# Editing an antibody Fv against a Streptomyces AraC family regulator

The target was an AraC family transcriptional regulator from an unclassified Streptomyces, possibly a single domain of it.

Target sequence: MSKPIVVHHASSEPGRRVTCLRYGRDDFLGTAFSDHDLVVILEGAGWIDPDRIIDDPTRIEWRGGRAHLWQAT

Starting Fv, numbered sequentially along each chain: VH: QVQLVQSGAEVKKPGSSVKVSCKASGYTFTNYDIHWVRQAPGQGLEWMGVIDPEDGDTDYNQRFKGRVTITADESTSTAYMELSSLRSEDTAVYYCARAETLKLTLDYWGQGTLVTVSS VL: DIVMTQTPLSLSVTPGQPASISCRSSRSLVTEYGDTFLHWYLQKPGQSPQLLIYKVSNRFIGVPDRFSGSGSGTDFTLKISRVEAEDVGVYYCSQALELPFTFGQGTKLEIK

The two are predicted to dock like this:
């Protein structure tokens, strides 16, 4: 199944939550504080070539904040 | 632009099988799921199943009880839906549709394939 | 399976007048993170369905702004502010929260 990645807004807690949208639920994958953390989270969850995924707008959505920015606003 | 072109209409006998093709163009085939939806004459839309062309993973509507098989050929950018043990109530237009991955929408549809099952 | 119920099933509208279609789901379509997977499709006579509105209120590319969607939870509405001849066809609401995807029965829009 297609497994789109969502990187959520950094709110009151440090880091951005990372989820995978699957039919019927959102799966929590981890909290990332950098692009490196995001890549590690995706590798650990079984994604192939996560460096390409994090820059592909058809595979990842950056919500509420700019892509690749990790500070809370 | 994004296009899904399906194989032509089929006339089938009860108990036989049909295999409908859906050739995709205008986008990276393996980045989007392909869904199959049918519509009996004068009726609404019925979801049949889905395939992820990247790894061949599938999910099927249990209403078909294993009569549906969906496959994909990455080298030709073509998805296939095979329906076995055909019955007269399987007479319908069969559509393939691409699923947008973030919204889970069926954003582009094939032209449809009429399958008529009659004795 | 999530049951989608549309009303009315048939609608005759004078050109230039508004139209409204209701859709009700048997369960909430909202995820834990606030996404609502309710979509609207239009099937024009002799054509395949086409995506019209996604996630309640977002128009798909190329869809005129006379189409709008609203609603929440289990109750949703599609509105056409000024119906045109090209709007004839059958409108379907659909849920994409879970598999199998399910559709409303359809609402046939006609010009009178």
């Amino acid at each position: 199944m297609s497994k789109p990645i969502v990187v959520h807004h950094a709110s009151s807690e440090p880091g951005r939550r990372v989820t995978c949208l699957r039919y019927g639920r959102d799966d929590f994958l981890g909290t990332a504080f950098s692009d490196h953390d995001l890549v590690v989270i995706l590798e650990g969850a079984g994604w192939i070539d996560p460096d390409r995924i994090i820059d592909d707008p058809t595979r990842i959505e950056w919500r509420g904040g700019r892509a690749h920015l990790w500070q809370a606003t | 632009q994004v296009q899904l072109v399906q194989s032509g209409a089929e006339v089938k006998k009860p108990g036989s099988s049909v295999k409908v093709s859906c050739k995709a163009s205008g986008y990276t085939f393996t980045n989007y799921d392909i869904h199959w939806v049918r519509q009996a004459p004068g009726q609404g839309l019925e979801w049949m199943g889905v395939i992820d062309p990247e790894d061949g993973d599938t999910d099927y509507n249990q209403r078909f009880k294993g009569r549906v098989t969906i496959t994909a050929d990455e080298s030709t950018s073509t998805a296939y839906m095979e329906l076995s043990s055909l019955r007269s109530e399987d007479t319908a237009v069969y559509y393939c549709a691409r699923a947008e991955t973030l919204k889970l929408t069926l954003d582009y549809w094939g032209q449809g394939t009429l399958v008529t099952v009659s004795s | 399976d999530i049951v989608m119920t549309q009303t009315p099933l048939s609608l005759s509208v004078t050109p230039g007048q508004p139209a409204s279609i209701s859709c009700r789901s048997s369960r909430s379509l909202v995820t834990e993170y606030g996404d609502t997977f309710l979509h609207w499709y239009l099937q024009k006579p002799g054509q395949s369905p086409q995506l019209l509105i996604y996630k309640v209120s977002n128009r798909f590319i190329g869809v005129p702004d006379r189409f709008s969607g609203s609603g929440s939870g289990t109750d949703f509405t599609l509105k056409i502010s000024r119906v045109e001849a090209e709007d004839v066809g059958v409108y379907y609401c659909s849920q994409a929260l879970e598999l199998p995807f399910t559709f409303g029965q359809g609402t046939k829009l006609e010009i009178k």

All structures and outcomes came from comparing computed models, and none was measured.

## Heavy-chain Asp57→Glu and light-chain Phe37→Tyr

With Asp57→Glu in CDR-H2 and Phe37→Tyr in CDR-L1, the binder was predicted to grip the target about as well as before. One edit lengthened an acid and the other added a hydroxyl to a ring. Neither design had a reliable placement on the target, so there were no contacts to compare. The starting design remained the incumbent.

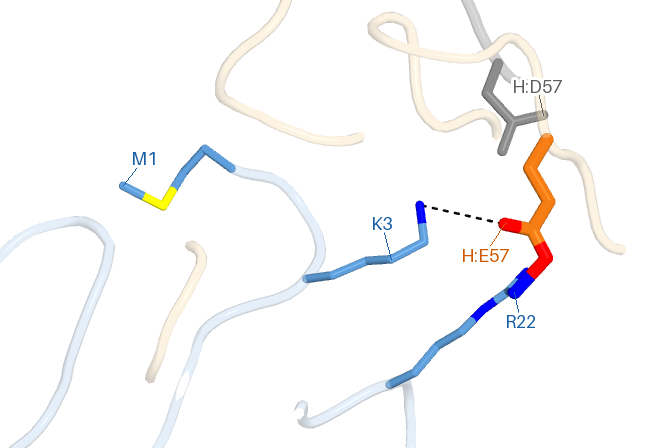
Heavy-chain Asp57→Glu with target Met1, Lys3 and Arg22, showing the old side chain in gray, the new in orange and the target's residues in blue. Dashes in these pictures mark polar contacts in a single prediction; the description keeps to bonds found in a majority of the models.

## Heavy-chain Leu102→Phe and light-chain Asp35→Glu

With Leu102→Phe in CDR-H3 and Asp35→Glu in CDR-L1, the modelled complex seemed more tightly bound. Where there had been no dependable arrangement, Phe102 now lay against target Pro4, Val6 and the stretch from Thr58 to Glu61, while Glu35 rested on target Arg63. A broad ring plausibly covered this partly nonpolar patch better than leucine, and glutamate offered more reach than aspartate, though their shares could not be separated. This variant became the incumbent.

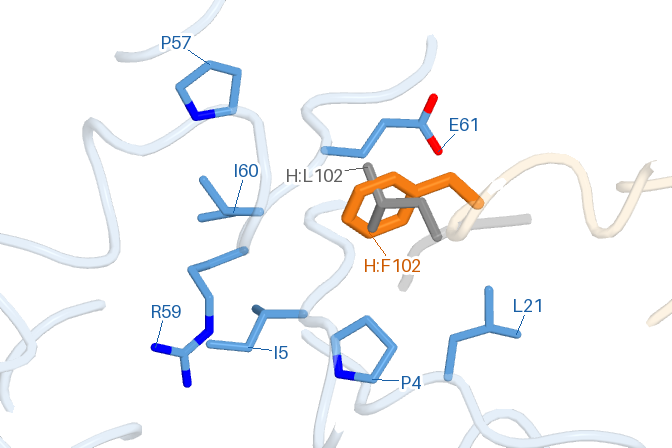
Heavy-chain Leu102→Phe with target Pro4, Ile5, Leu21, Pro57, Arg59, Ile60 and Glu61.

## Heavy-chain Phe102→Leu and light-chain Glu35→Lys

Phe102→Leu with Glu35→Lys probably left the binder holding the target far less tightly, according to the prediction. The variant gave up the ring at target Pro4, Val6 and Ile60, and put a positive charge where glutamate had met target Arg63. Lost packing or repulsion could each explain why it no longer docked convincingly. The incumbent stayed.

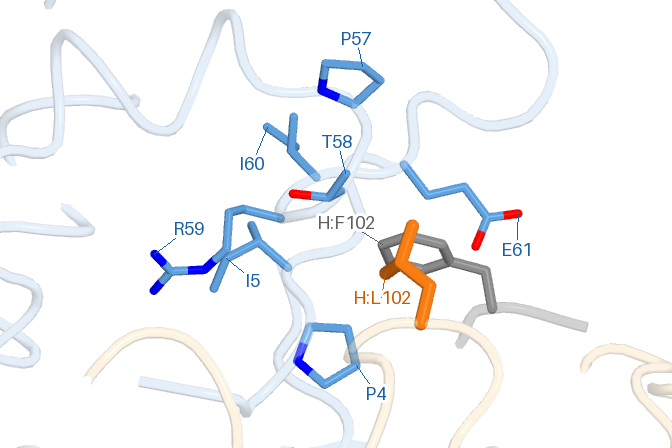
Heavy-chain Phe102→Leu with target Pro4, Ile5 and Pro57 through Glu61.

## Heavy-chain Leu104→Asn and light-chain Leu99→Ser

The predicted affinity conferred by Leu104→Asn in CDR-H3 and Leu99→Ser in CDR-L3 exceeded the incumbent's. Both leucines had leaned on Tyr23, in a target loop. Asn104 instead hydrogen-bonded to that residue's backbone and packed against target Gly24, while Ser99 made no lasting contact.

Nearby, heavy-chain Asp33 and His35 lost hydrogen bonds to Tyr23, and His35 also lost its packing there. Heavy-chain Asp52 gained a salt bridge to target Lys3, along with packing and a backbone hydrogen bond to Tyr23. An amide suits exposed backbone, but the benefit may have come from the whole rearrangement. Both edits were carried forward.

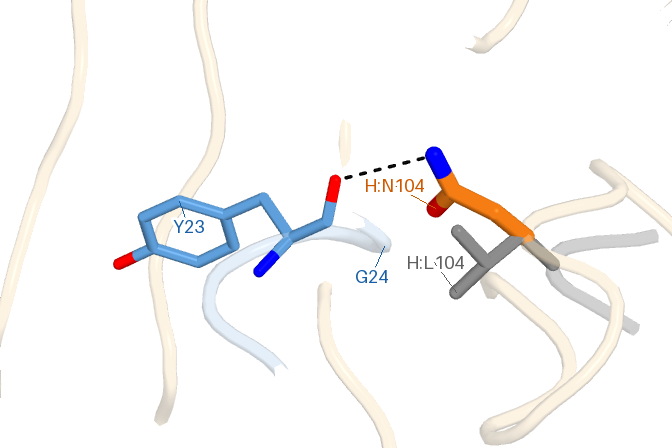
Heavy-chain Leu104→Asn with target Tyr23 and Gly24.

## Heavy-chain Ile51→Met and Glu54→Val

Under Ile51→Met and Glu54→Val, both in CDR-H2, the modelled interface became stronger. Met51 only grazed target Tyr23, as isoleucine had. Val54 brushed target Ser2, where glutamate had packed more fully, and heavy-chain Asp55 lost its salt bridge to target Lys3. These contacts did not explain the gain. The variant became the incumbent.

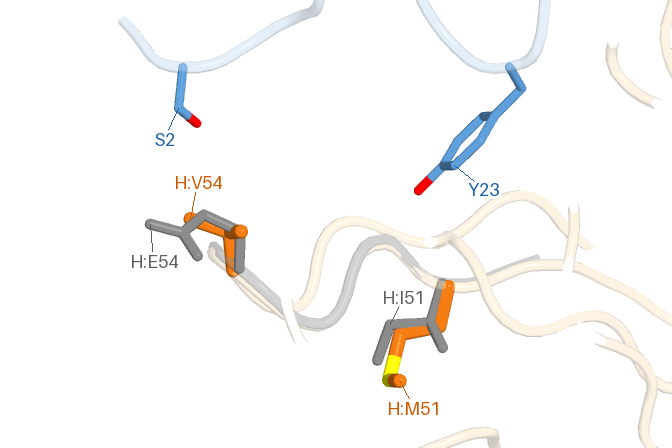
Heavy-chain Glu54→Val and Ile51→Met with target Ser2 and Tyr23.

## Heavy-chain Phe102→Leu and light-chain Phe37→Leu

Following Phe102→Leu and Phe37→Leu, the complex was predicted to be much less stable, and it had no clear binding geometry. In the incumbent, Phe102 covered target Pro4, Val6, Thr58, Ile60 and Glu61, and its backbone hydrogen-bonded to target Arg63. Phe37 merely skimmed target Gly24. That made the heavy-chain ring the likelier loss, although Phe37 might have supported its own loop. Neither edit was kept.

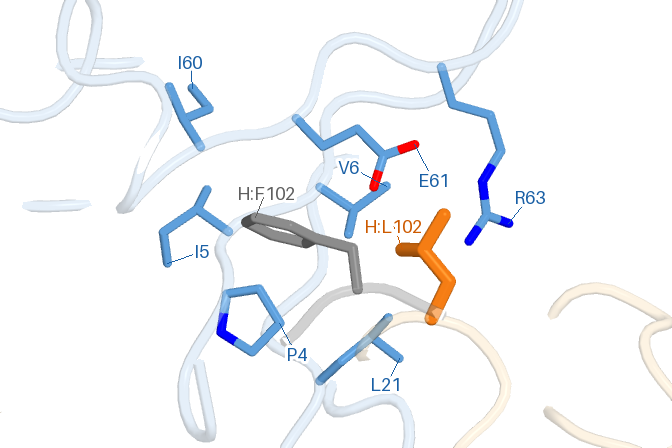
Heavy-chain Phe102→Leu with target Pro4, Ile5, Val6, Leu21, Ile60, Glu61 and Arg63.

## Heavy-chain Asp55→Lys and light-chain Tyr33→His

With Asp55→Lys in CDR-H2 and Tyr33→His in CDR-L1, the binder was expected to grip the target far worse. Asp55 had sat at the fringe of target Lys3, where another lysine could be repelled. Tyr33 had spread across target His8, Arg17, Thr19 and Asp26, a surface that the smaller histidine might cover poorly. No trustworthy placement emerged, and the incumbent stood.

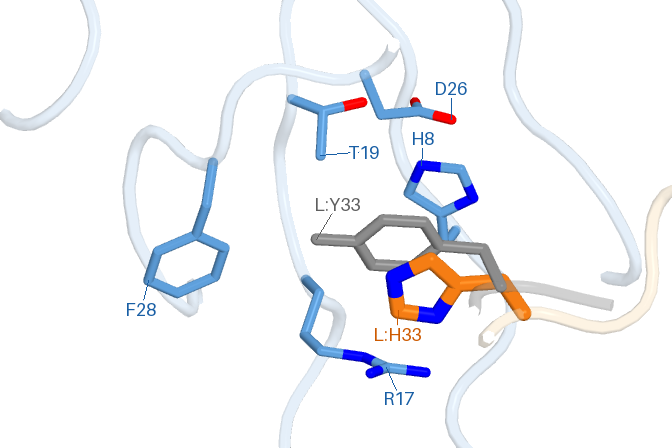
Light-chain Tyr33→His, overlaid on the earlier design's pose, with target His8, Arg17, Thr19, Asp26 and Phe28.

## Heavy-chain Asp57→Glu and light-chain Phe37→Gly

With Asp57→Glu and Phe37→Gly, the computed complex seemed much more loosely bound. Asp57 had formed salt bridges to target Lys3 and Arg22, and had met target Tyr23 through packing and a backbone hydrogen bond. The binder now shifted, leaving neither Glu57 nor Gly37 in steady contact. Heavy-chain Asp52 and Thr58 lost backbone hydrogen bonds to Tyr23 and Arg22 respectively, and heavy-chain Phe102 left target Val6.

Keeping the charge was not enough in this pairing. The longer acid may have fitted badly, or glycine may have loosened CDR-L1. Asp57→Glu had seemed neutral earlier, but in a design with no settled interface to disturb. The incumbent was retained.

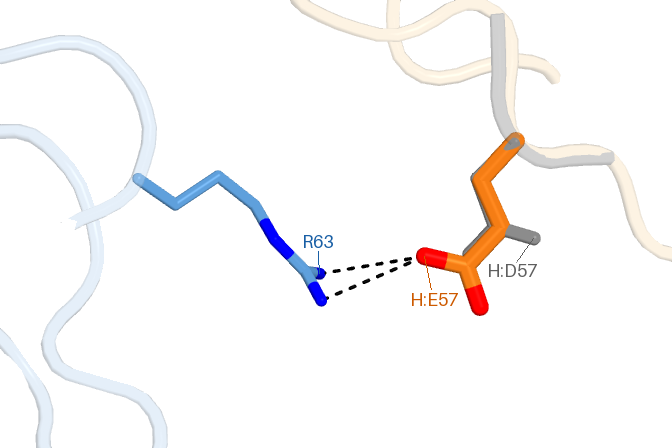
Heavy-chain Asp57→Glu, with the old binder overlaid on the new pose and target Arg63 drawn.

## Heavy-chain Phe102→Leu and light-chain Glu32→Asp

Phe102→Leu with Glu32→Asp probably left the modelled binder attached far less tightly. Glu32, in CDR-L1, had only glanced off target Arg17, and aspartate preserved its charge. The loss of a defined docking position therefore pointed more toward the missing ring at target Pro4, Val6 and Ile60. The variant was set aside.

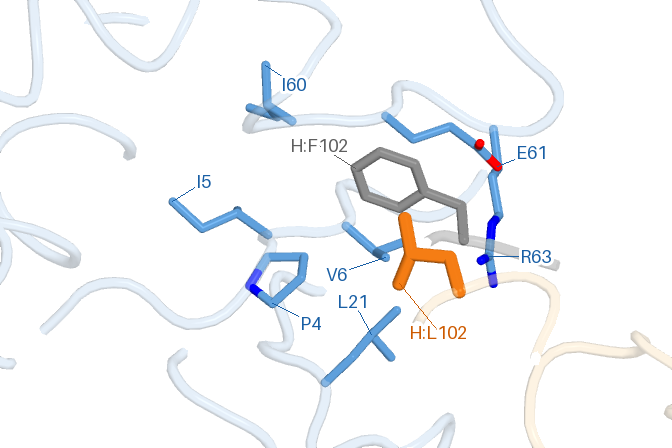
Heavy-chain Phe102→Leu, overlaid on the earlier design's pose, with target Pro4, Ile5, Val6, Leu21, Ile60, Glu61 and Arg63.

## Heavy-chain Phe102→Leu and Asn104→Leu

The predicted affinity conferred by Phe102→Leu and Asn104→Leu trailed the incumbent's by a wide margin, with no reliable placement. CDR-H3 lost both its ring and the amide that had bonded to the backbone of target Tyr23. Leucine's side chain cannot make that bond, but an earlier incumbent had docked with Leu104 and Phe102, so the ring seemed the greater loss. Both edits were dropped.

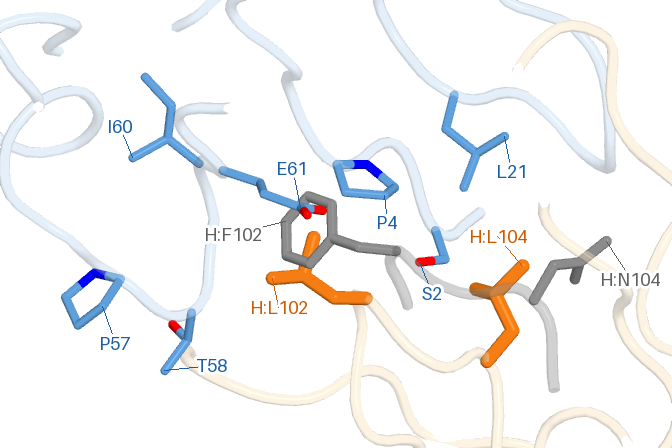
Heavy-chain Phe102→Leu and Asn104→Leu with target Ser2, Pro4, Leu21, Pro57, Thr58, Ile60 and Glu61.

## Heavy-chain Asp57→Ser and light-chain Thr31→Val

Under Asp57→Ser and Thr31→Val, the predicted interface became far weaker and lost its definition. Thr31, in CDR-L1, had made no consistent target contact, whereas Asp57 had paired with target Lys3 and Arg22. Neutral serine could not supply those salt bridges, which was the more direct explanation, though valine might also have disturbed its loop. The incumbent held.

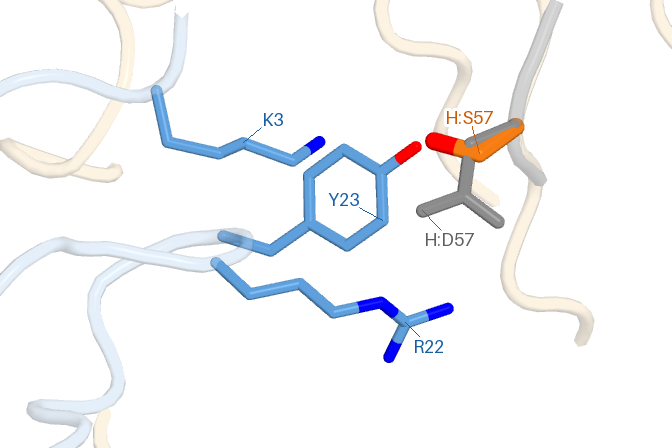
Heavy-chain Asp57→Ser, overlaid on the earlier design's pose, with target Lys3, Arg22 and Tyr23.

## Heavy-chain Asp52→Glu and Asp55→Ser

Following Asp52→Glu and Asp55→Ser, the modelled complex was much less stable, and its arrangement became uncertain. Asp52 had linked target Lys3 and Tyr23, with Asp55 lightly touching the same lysine. Lengthening one acid may have spoiled a close fit, while removing the other may have reduced the attraction to Lys3. Neither edit went forward.

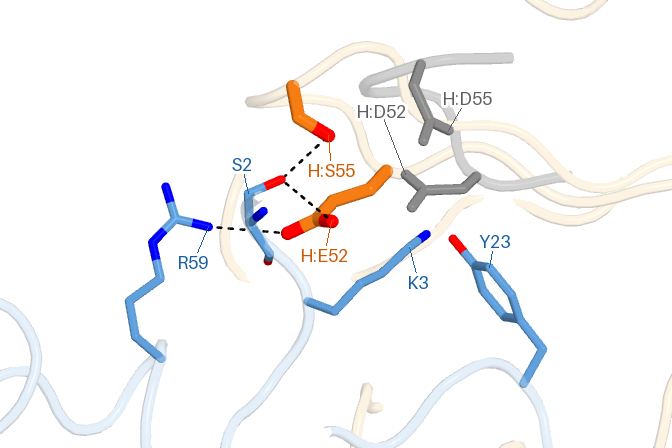
Heavy-chain Asp52→Glu and Asp55→Ser with target Ser2, Lys3, Tyr23 and Arg59.

## Heavy-chain Phe102→Leu and light-chain Glu35→Asp

With Phe102→Leu and Glu35→Asp, the binder was predicted to grip the target far worse. These edits restored the starting residues, removing the ring from the target's Pro4 patch and shortening the acid that had rested on target Arg63. Convincing docking disappeared, suggesting that the later gains still depended on this pair. The incumbent was unchanged.

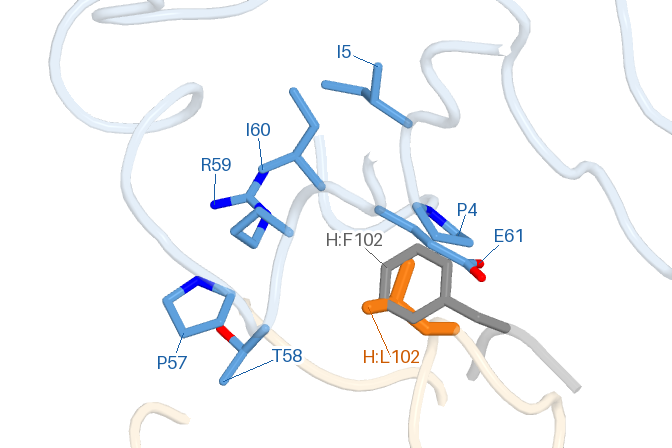
Heavy-chain Phe102→Leu with target Pro4, Ile5 and Pro57 through Glu61.

## Heavy-chain Val50→Phe and light-chain Glu32→Asp

With Val50→Phe in CDR-H2 and Glu32→Asp, the predicted complex seemed far more loosely bound and had no settled geometry. Val50 was one of several residues closely surrounding target Tyr23, so a bulky ring may have crowded that site. Glu32 had only brushed target Arg17, but both variants that shortened it fared badly, so that edit could not be cleared. The incumbent stayed.

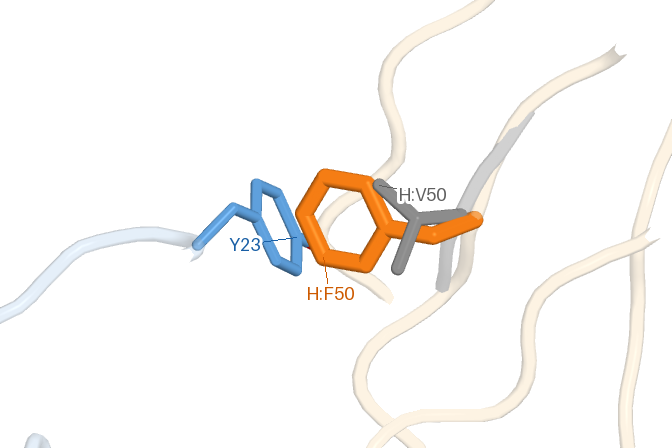
Heavy-chain Val50→Phe, overlaid on the earlier design's pose, with target Tyr23.

## Heavy-chain Phe102→Met and light-chain Phe101→Ile

In the model, Phe102→Met with Phe101→Ile in CDR-L3 probably left the binder holding on far less tightly. Phe102 had covered the patch around target Pro4, and Phe101 had lain against target Tyr23. Both replacements were hydrophobic, yet no dependable placement remained, suggesting that a flat aromatic face mattered at one or both sites. The edits were discarded.

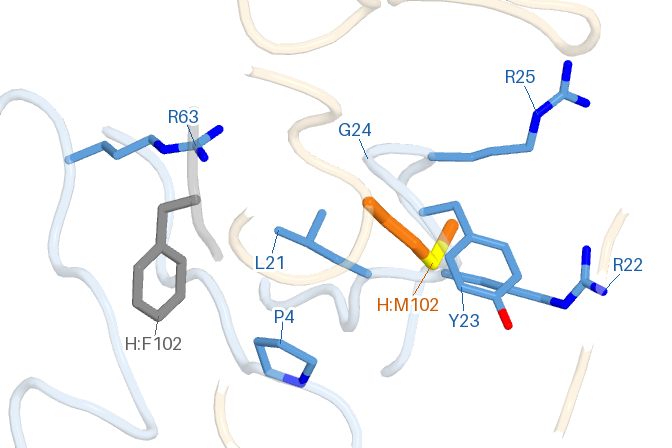
Heavy-chain Phe102→Met, overlaid on the earlier design's pose, with target Pro4, Leu21 through Arg25, and Arg63.

## Heavy-chain Asp33→Lys and Asp52→Ser

The expected affinity conferred by Asp33→Lys in CDR-H1 and Asp52→Ser fell far below the incumbent's, and the docking became unreliable. Both aspartates had packed against target Tyr23, and Asp52 had also paired with target Lys3. Serine gave up that charge pairing, while lysine brought length and positive charge toward an already basic region. Either could have been responsible, and the incumbent stood.

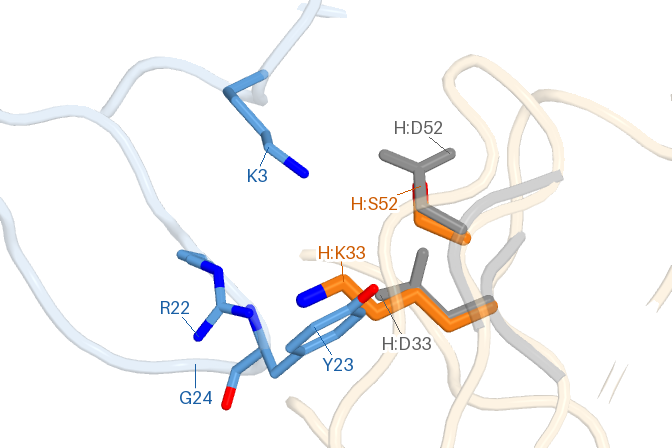
Heavy-chain Asp33→Lys and Asp52→Ser, overlaid on the earlier design's pose, with target Lys3, Arg22, Tyr23 and Gly24.

## Heavy-chain Thr58→Trp and light-chain Tyr33→Asp

Under Thr58→Trp in CDR-H2 and Tyr33→Asp, the predicted interface became weaker. The backbone hydrogen bond from position 58 moved from target Arg22 to Tyr23. Asp33 gave up tyrosine's contacts with target Arg17, Thr19 and Asp26, instead hydrogen-bonding to target His8 and His9 and packing against His8 and Arg63.

Heavy-chain Asp55 regained its salt bridge to target Lys3, light-chain Glu32 reached target His8, and heavy-chain Phe102 traded target Thr58 for Leu21. However, heavy-chain Asp57 lost its bridge to Lys3, and heavy-chain Asn104 lost its bond to the Tyr23 backbone. The new contacts apparently did not repay those losses, and the incumbent was kept.

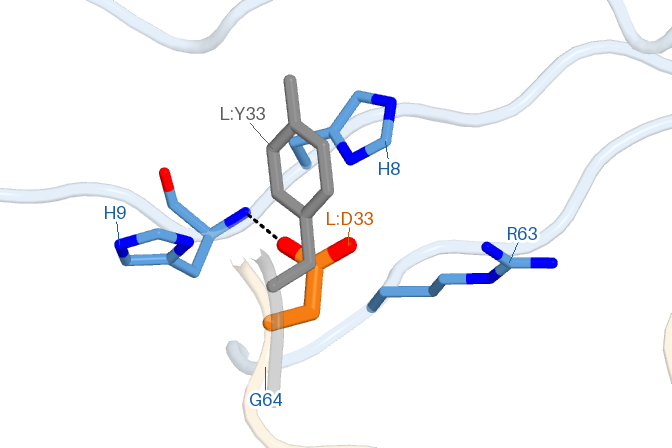
Light-chain Tyr33→Asp, with the old binder overlaid on the new pose and target His8, His9, Arg63 and Gly64 drawn.

## The resulting design and what the target wants

The best design carried heavy-chain Ile51→Met, Glu54→Val, Leu102→Phe and Leu104→Asn, with light-chain Asp35→Glu and Leu99→Ser. It was predicted to bind far better than the start, with moderate confidence in its interface.

Final sequence: VH: QVQLVQSGAEVKKPGSSVKVSCKASGYTFTNYDIHWVRQAPGQGLEWMGVMDPVDGDTDYNQRFKGRVTITADESTSTAYMELSSLRSEDTAVYYCARAETFKNTLDYWGQGTLVTVSS VL: DIVMTQTPLSLSVTPGQPASISCRSSRSLVTEYGETFLHWYLQKPGQSPQLLIYKVSNRFIGVPDRFSGSGSGTDFTLKISRVEAEDVGVYYCSQALESPFTFGQGTKLEIK

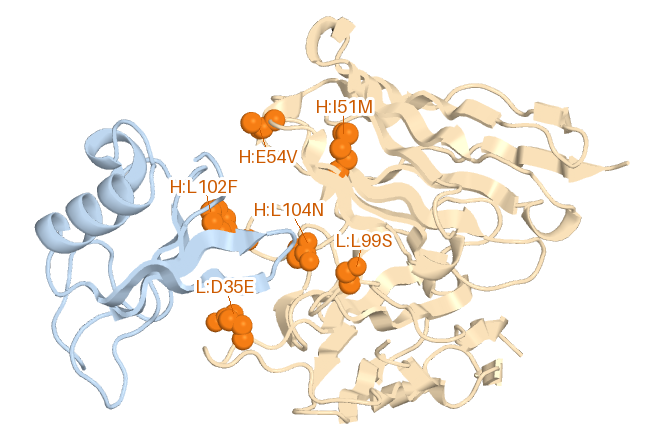
The whole final complex, with the target in pale blue, the binder in pale orange and side chains that differ from the start as orange spheres.

Every edit came paired with another, so preferences at single positions remained inferences. The predictions most consistently favored phenylalanine at heavy-chain 102, over target Pro4, Val6 and Ile60. Every variant with leucine or methionine there lacked a reliable placement.

Around target Tyr23, they favored a close enclosure of heavy-chain Asp33, Val50 and Asp52 and light-chain Phe101, with heavy-chain Asn104 bonding to the target backbone. The target's basic residues were met by acids: heavy-chain Asp52 and Asp57 at Lys3, heavy-chain Asp57 and Asp59 at Arg22, and light-chain Glu98 at Arg25, although Asp59 and Glu98 were never varied. In CDR-L1, the models favored broad coverage by Tyr33 and the reach of Glu35 toward target Arg63.

The predictions argued against removing the interface's aromatic rings, adding bulk at heavy-chain 50, lengthening or neutralizing heavy-chain Asp52 and Asp57, and placing lysine near the target's positive charges.